The surface this antibody Fv covers on its target, a CENP-V/GFA domain-containing protein from Alphaproteobacteria, is a patch of leucines and phenylalanines bordered by polar loops and charged side chains. All structures and binding outcomes here are computed, not measured.

Target: MADARCSCGALRLMLSEPAKLVVACHCLDCQRRTGAPFGVGAFYPVDAVAISGTSKEFTREAASGGKVHTYFCPSCGSSVYWKADNLPSFVGVAVGAMADPKFPAPARSVFEQSKHDWVQIEGAEHFQQSSAAKNSN

Starting Fv: VH: EVQLVQSGAEVKKPGSSVKVSCKASGGTLGDATINWVRQAPGQGLEWMGGILRYFNLVNYAQKFQGRVTITADESTSTAYMELSSLRSEDTAVYFCARESYDEGGRSDIWGQGTMVTVSS VL: QSVLTQPPSASGTPGLRVTISCSGSSSNIGINYVNWYQHLPGTAPKLLIHSNSKRPSGVPDRFSGSKSGTSASLAISGLQSEDEADYYCAATDSRTRDWVFGGGTKLTVL

Modelled complex:
Amino acid sequence: MADARCSCGALRLMLSEPAKLVVACHCLDCQRRTGAPFGVGAFYPVDAVAISGTSKEFTREAASGGKVHTYFCPSCGSSVYWKADNLPSFVGVAVGAMADPKFPAPARSVFEQSKHDWVQIEGAEHFQQSSAAKNSN
Amino acid sequence: EVQLVQSGAEVKKPGSSVKVSCKASGGTLGDATINWVRQAPGQGLEWMGGILRYFNLVNYAQKFQGRVTITADESTSTAYMELSSLRSEDTAVYFCARESYDEGGRSDIWGQGTMVTVSS
Amino acid sequence: QSVLTQPPSASGTPGLRVTISCSGSSSNIGINYVNWYQHLPGTAPKLLIHSNSKRPSGVPDRFSGSKSGTSASLAISGLQSEDEADYYCAATDSRTRDWVFGGGTKLTVL
């Protein structure tokens, strides 16, 4: 069981199953959202996520259509989790919000076309764009 | 309203392969995992593997690693499980099941089952 | 041998309560959610309990689940004759990453 929270502790998630996938994402939206050279997200089934506290939503358009709903703490500003319209069965959780250096490493590194040259994600499968299913369209 | 409809019963010889299909009717395969579970006569339920199609992620039970292949074809809304090098102990009913998550919480959708008999 | 251990059989009296146990380890039930399935022969299995204690829509509240340490329990109150079925616990085993089922419990309603 993992525990994610914003900087001030007011927004918390309890995670009661292992993540289905851990991803390092180098897309520019993830860079802007985190203020870091990349973001790391873990995807959980919605029934594995218990959310407490207050969040504020920021919604952006996804390139694939539909929207990404990001949720941040209104008190301290930490972006903690998100939901995508095209993935309604899952919640994305910021791995940094776990504040756990033993959290499992990313299995995939995606959107490397916008990765900083000095960043390396060891042990991951690497993708220039999304790692979503090949036969979708 | 979505139903999972599986292919019909099969009789196979030892050493051959079987490919069972699982078609989503009235909807799509969805974004959640499709699992394959079997039950041999007089035995309990046994997970074989699952596919999370959206992420191109397939997991196989340790027992079946190397003999089972799980795939999906989104254009036909059909998942497949193929088991090779069949033995008599592979005689079983094979089920597909889809995890489903909605505002009311989790629910599962199961196919009707496919009987596979392995006999010489 | 099942990774998750259940009694092979159980019996109960109509109107009363029965409990079915499931014993695992720190690598499965100890850290992961437990599900329970009802299986009537000739039909597909049915999810009764997910996430240790939560009921899917349409499952009567006389079915309840709980977890303590490395063990889980399914309780059925107000037992009815149609509850006669096989019951399976299931959990992910983090050591193998397999989704594992218990050996099953045949419930007889007397």

Binder residues are marked HC (heavy chain) or LC (light chain), and unmarked residues belong to the target. Numbering is sequential along each chain. Each variant is built on and compared with the current lead, initially the starting Fv.

Is this binder improved by HC D31T + HC F55L + LC N32D?

Result: It appears not; predicted binding worsens sharply. In the lead, HC Asp31 hydrogen-bonds to Ser89, HC Phe55 nestles against Leu21, Phe43 and Leu87, and LC Asn32 grazes Pro18. The variant cannot be placed reliably, so its contacts are unknown.

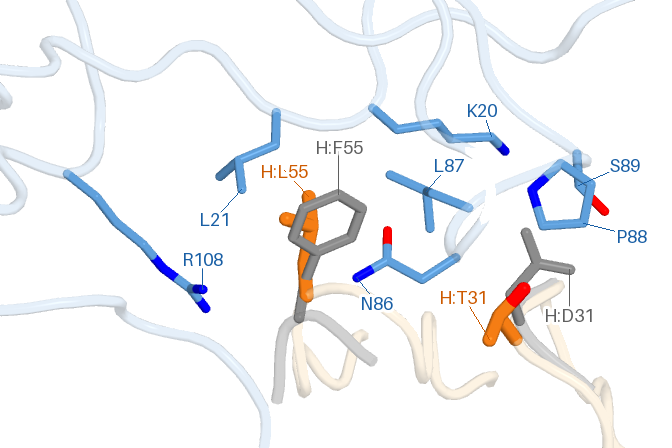
HC D31T + HC F55L overlaid on the lead's pose near Leu21, Leu87 and Ser89, with old side chains gray, new ones orange and target residues blue. Each close-up shows one of several predicted models, with close polar atoms joined by dashes; the text follows the consensus of the predictions, so the two can differ.

Claim: HC D31N + HC R53K + HC R106N and the current lead bind about equally. True or false?

Result: False; the variant is predicted to bind far worse. Besides HC Asp31, it replaces HC Arg53, which skims Ala133, and HC Arg106, which rests against Asp47. Losing a positive charge beside that acid may hurt, but no dependable pose confirms this.

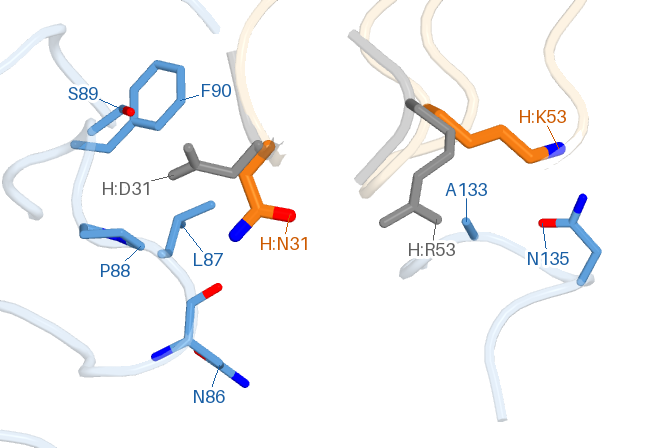
HC D31N + HC R53K overlaid on the lead's pose near Ser89 and Ala133.

What does HC N56V + HC Y101K + LC H50K do to binding?

Result: It impairs predicted binding. Originally, HC Asn56 makes a backbone hydrogen bond with Arg108, HC Tyr101 lies against Pro45, Asp47 and Ser89, and framework residue LC His50 hydrogen-bonds to Asp47. The variant's placement is too uncertain to show what survives.

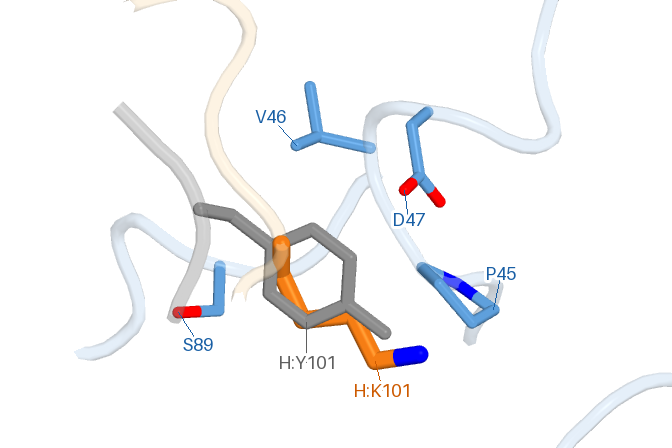
HC Y101K beside Pro45, Asp47 and Ser89.

Is HC N56I + LC N32F + LC S94L a gain, a loss or neutral for binding?

Result: A predicted loss. HC Asn56 adjoins Arg108, while LC Asn32 and LC Ser94 brush Pro18. Greasy replacements may suit these polar positions poorly, though without a trustworthy pose that remains a guess.

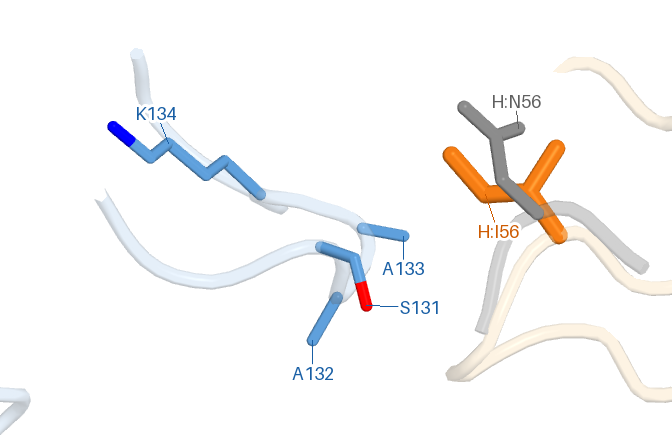
HC N56I beside Ser131 through Lys134.

Would HC D31T alone outcompete the current lead for the target?

Result: No, it is expected to lose badly. HC Asp31, in CDR-H1, fits against the Leu87–Ser89 loop and hydrogen-bonds to Ser89. With threonine, no convincing pose emerges. Its branching close to the backbone may be awkward here.

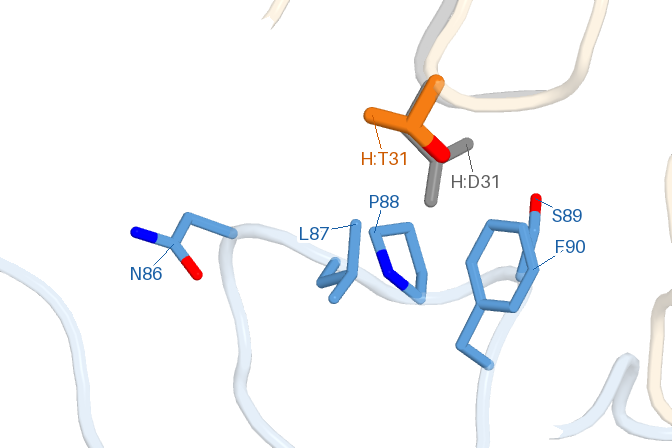
HC D31T overlaid on the lead's pose near Asn86 through Phe90.

Which tag fits HC D102T: better, worse or tie?

Result: Better, by a large predicted margin. HC Asp102, in CDR-H3, has no steady target contact, and threonine only brushes Val46 and Asp47. Its neighbors change more: HC Glu103 gains contact with Val46 and a salt bridge to Lys83, while HC Tyr101 trades Asp47 for Phe90. Removing a negative charge near Asp47 plausibly lets the loop settle. This variant becomes the current lead.

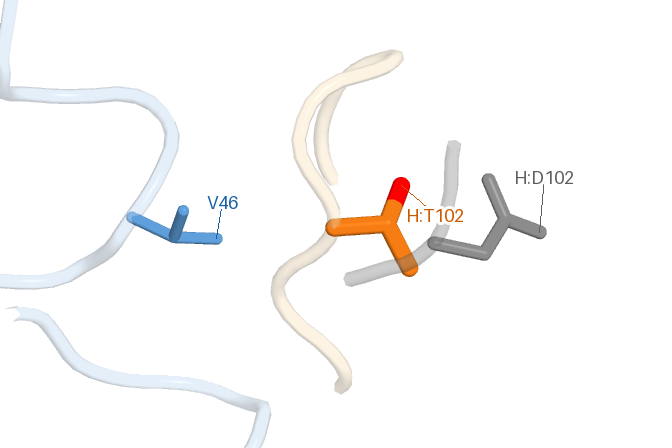
HC D102T beside Val46.

Is the binder improved by HC R53P + LC I31V + LC Y33R?

Result: It appears so; predicted binding strengthens. LC Tyr33, in CDR-L1, contacts Ser16 and Glu17. Arginine still reaches both and adds salt bridges to Glu17 and Asp47. HC Pro53 skims Ala133 like its predecessor, and LC position 31 still lacks steady contact. Charge pairing is the likeliest explanation, although no swap is isolated. All three carry forward into the new lead.

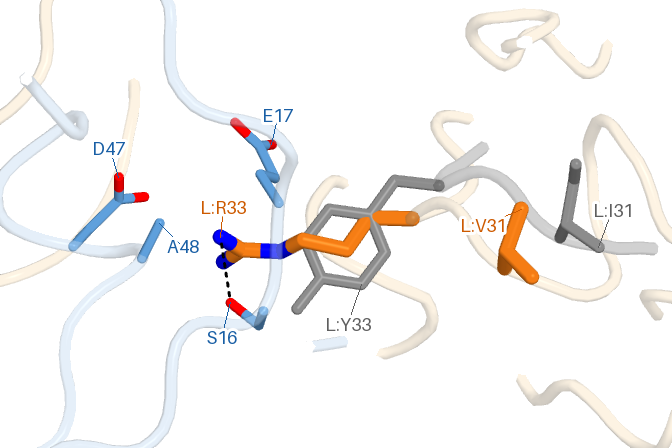
LC Y33R + LC I31V with Ser16, Glu17 and Asp47.

Claim: HC D31N and the current lead bind about equally. True or false?

Result: True, according to the prediction. Asparagine keeps contact with Leu87 and Phe90 but gives up Pro88 and the hydrogen bonds to Ser89. Those bonds therefore seem dispensable in this lead. Shape may matter more than charge, since asparagine resembles aspartate more than threonine does. The lead keeps HC Asp31.

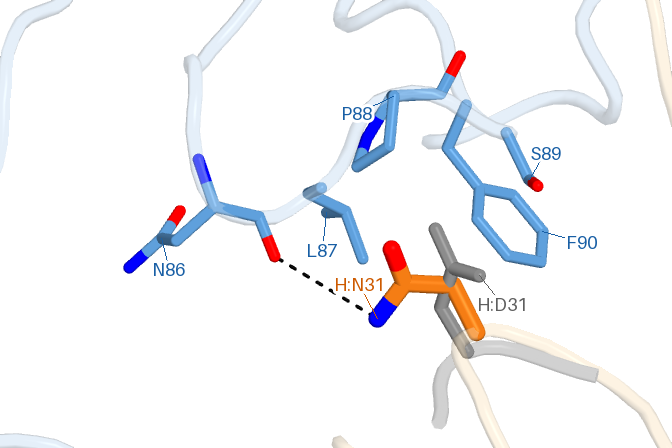
HC D31N beside Leu87, Ser89 and Phe90.

What does HC L57T + HC G105H + LC R33Q do to binding?

Result: It severely impairs modelled binding. LC Gln33 retains a hydrogen bond to Ser16 but, being neutral, cannot form the salt bridges to Glu17 and Asp47. HC Thr57 exchanges leucine's contact with Leu21 for a hydrogen bond to Arg108, and HC position 105 still only grazes Asp47. Lost charge pairing and lost hydrophobic contact could both contribute.

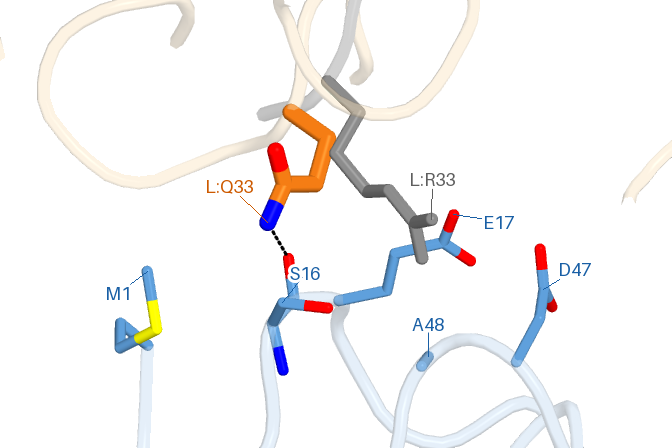
LC R33Q beside Ser16, Glu17 and Asp47.

Should HC Y54E be labelled gain, loss or neutral?

Result: Loss, and a large one as computed. This CDR-H2 position still touches Leu87 but loses its backbone hydrogen bond with Ala133. Farther away, HC Glu103 lets go of Val46 and Lys83, and HC Tyr101 shifts from Phe90 to Asp47. The aromatic ring may help seat the binder in a way that a charged glutamate beside leucine cannot.

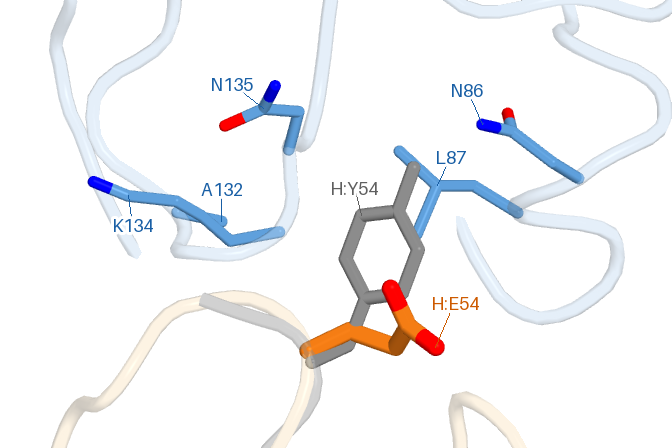
HC Y54E beside Asn86, Leu87 and Ala132.

Would HC D31Y + HC N56E + HC R106Y outcompete the current lead?

Result: No, it is predicted to fall far behind. HC Arg106 forms salt bridges with Glu17 and Asp47, whereas tyrosine hardly reaches Asp47. HC Tyr31 meets Asn86 and Pro88 but abandons Leu87, Ser89 and Phe90, and HC Glu56 loses the backbone hydrogen bond with Arg108. Any of these could be costly.

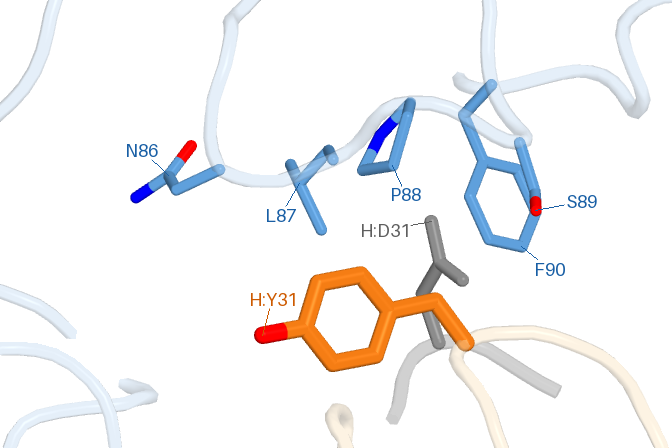
HC D31Y beside Asn86 through Phe90.

How should HC F55Y be tagged: better, worse or tie?

Result: Worse, with a steep drop in predicted binding. HC Phe55 sits among Leu21, Phe43, Leu87 and Phe90. Tyrosine keeps the leucines and the backbone bond with Arg108 and picks up Ala132, but loses both phenylalanines. The salt bridge from HC Arg106 to Glu17 also disappears. The added hydroxyl probably fits poorly in so nonpolar a pocket.

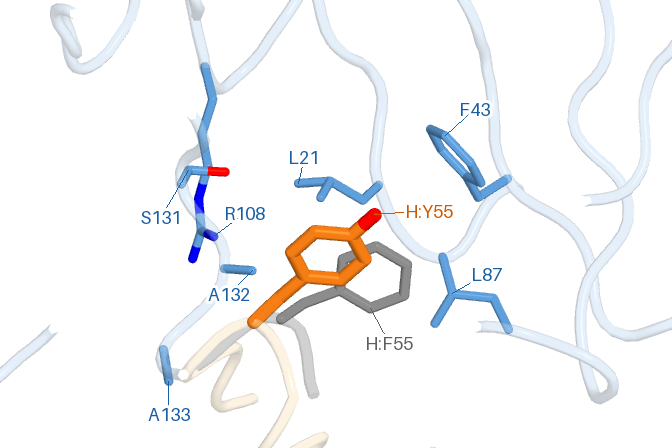
HC F55Y among Leu21, Phe43, Leu87 and Arg108.

Is the binder improved by HC P53R + HC E103D + HC G105E?

Result: It appears not; computed binding is much weaker. HC Arg53 gains a hydrogen bond to Asn135, but HC Asp103 loses Val46 and the Lys83 salt bridge, perhaps because it is shorter than glutamate. HC Glu105 lacks glycine's light touch on Asp47, possibly through charge repulsion. Their separate effects are unresolved.

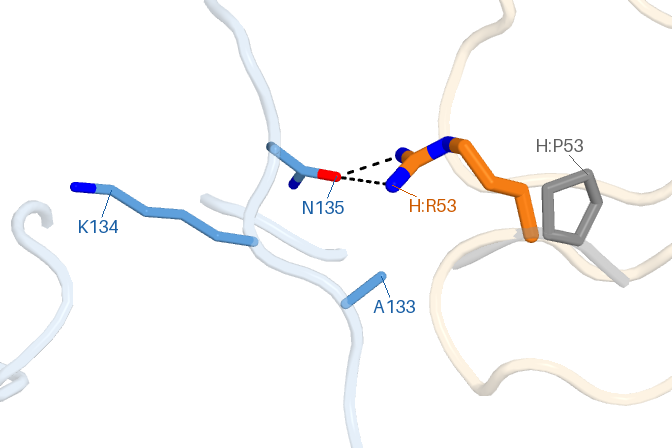
HC P53R beside Ala133, Lys134 and Asn135.

Claim: HC D31S + HC L52E + HC Y101W and the current lead bind about equally. True or false?

Result: False; the variant is modelled to bind worse, in a different pose. HC Ser31 leaves the Leu87–Phe90 stretch and brushes Lys20. HC Glu52 pairs with Arg108, whereas leucine lies against Lys20 and Phe90. HC Trp101 meets Leu21 instead of Pro45, Ser89 and Phe90. The added charge or bulk may drive the rearrangement.

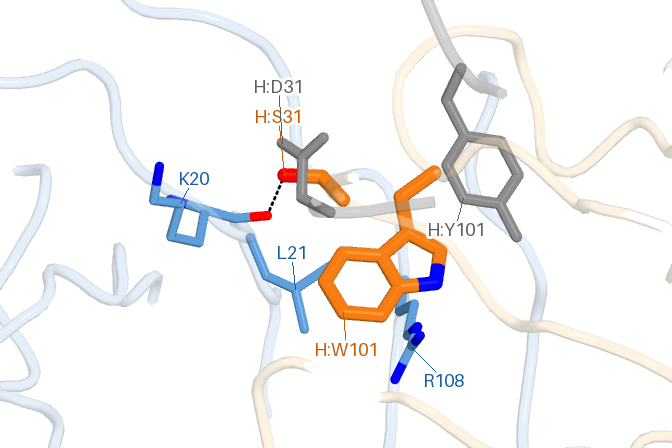
HC Y101W + HC D31S near Lys20, Leu21 and Arg108, with the lead overlaid on the variant's pose.

The best design carries HC R53P + HC D102T + LC I31V + LC Y33R. Its interface is confidently modelled, and it is predicted to bind far better than the starting Fv.

Final Fv: VH: EVQLVQSGAEVKKPGSSVKVSCKASGGTLGDATINWVRQAPGQGLEWMGGILPYFNLVNYAQKFQGRVTITADESTSTAYMELSSLRSEDTAVYFCARESYTEGGRSDIWGQGTMVTVSS VL: QSVLTQPPSASGTPGLRVTISCSGSSSNIGVNRVNWYQHLPGTAPKLLIHSNSKRPSGVPDRFSGSKSGTSASLAISGLQSEDEADYYCAATDSRTRDWVFGGGTKLTVL

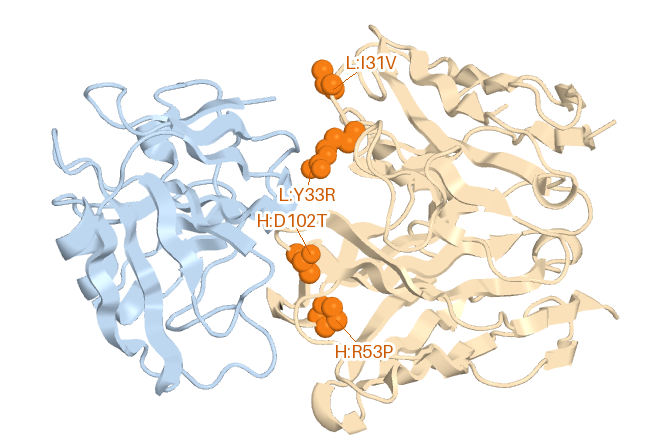
The final complex, with the target pale blue, the binder pale orange and side chains that differ from the start as orange spheres.

Against this target, the predictions favor a hydrophobic center with complementary charges around it. The center is carried by HC Phe55 in the nonpolar pocket and HC Tyr54 on Leu87, supported by HC Leu52, HC Leu57 and HC Tyr101, which are tested only in combined swaps. HC position 31 accepts aspartate or asparagine. At the rim, the favored arrangement has neutral threonine at HC 102, glutamate at HC 103 reaching Lys83, and arginines at HC 106 and LC 33 facing Glu17 and Asp47, though only the threonine is tested alone. The predictions argue against a hydroxyl on the HC 55 ring, glutamate at HC 54 and threonine at HC 31, and more tentatively against adding negative charge or removing positive charge near Asp47.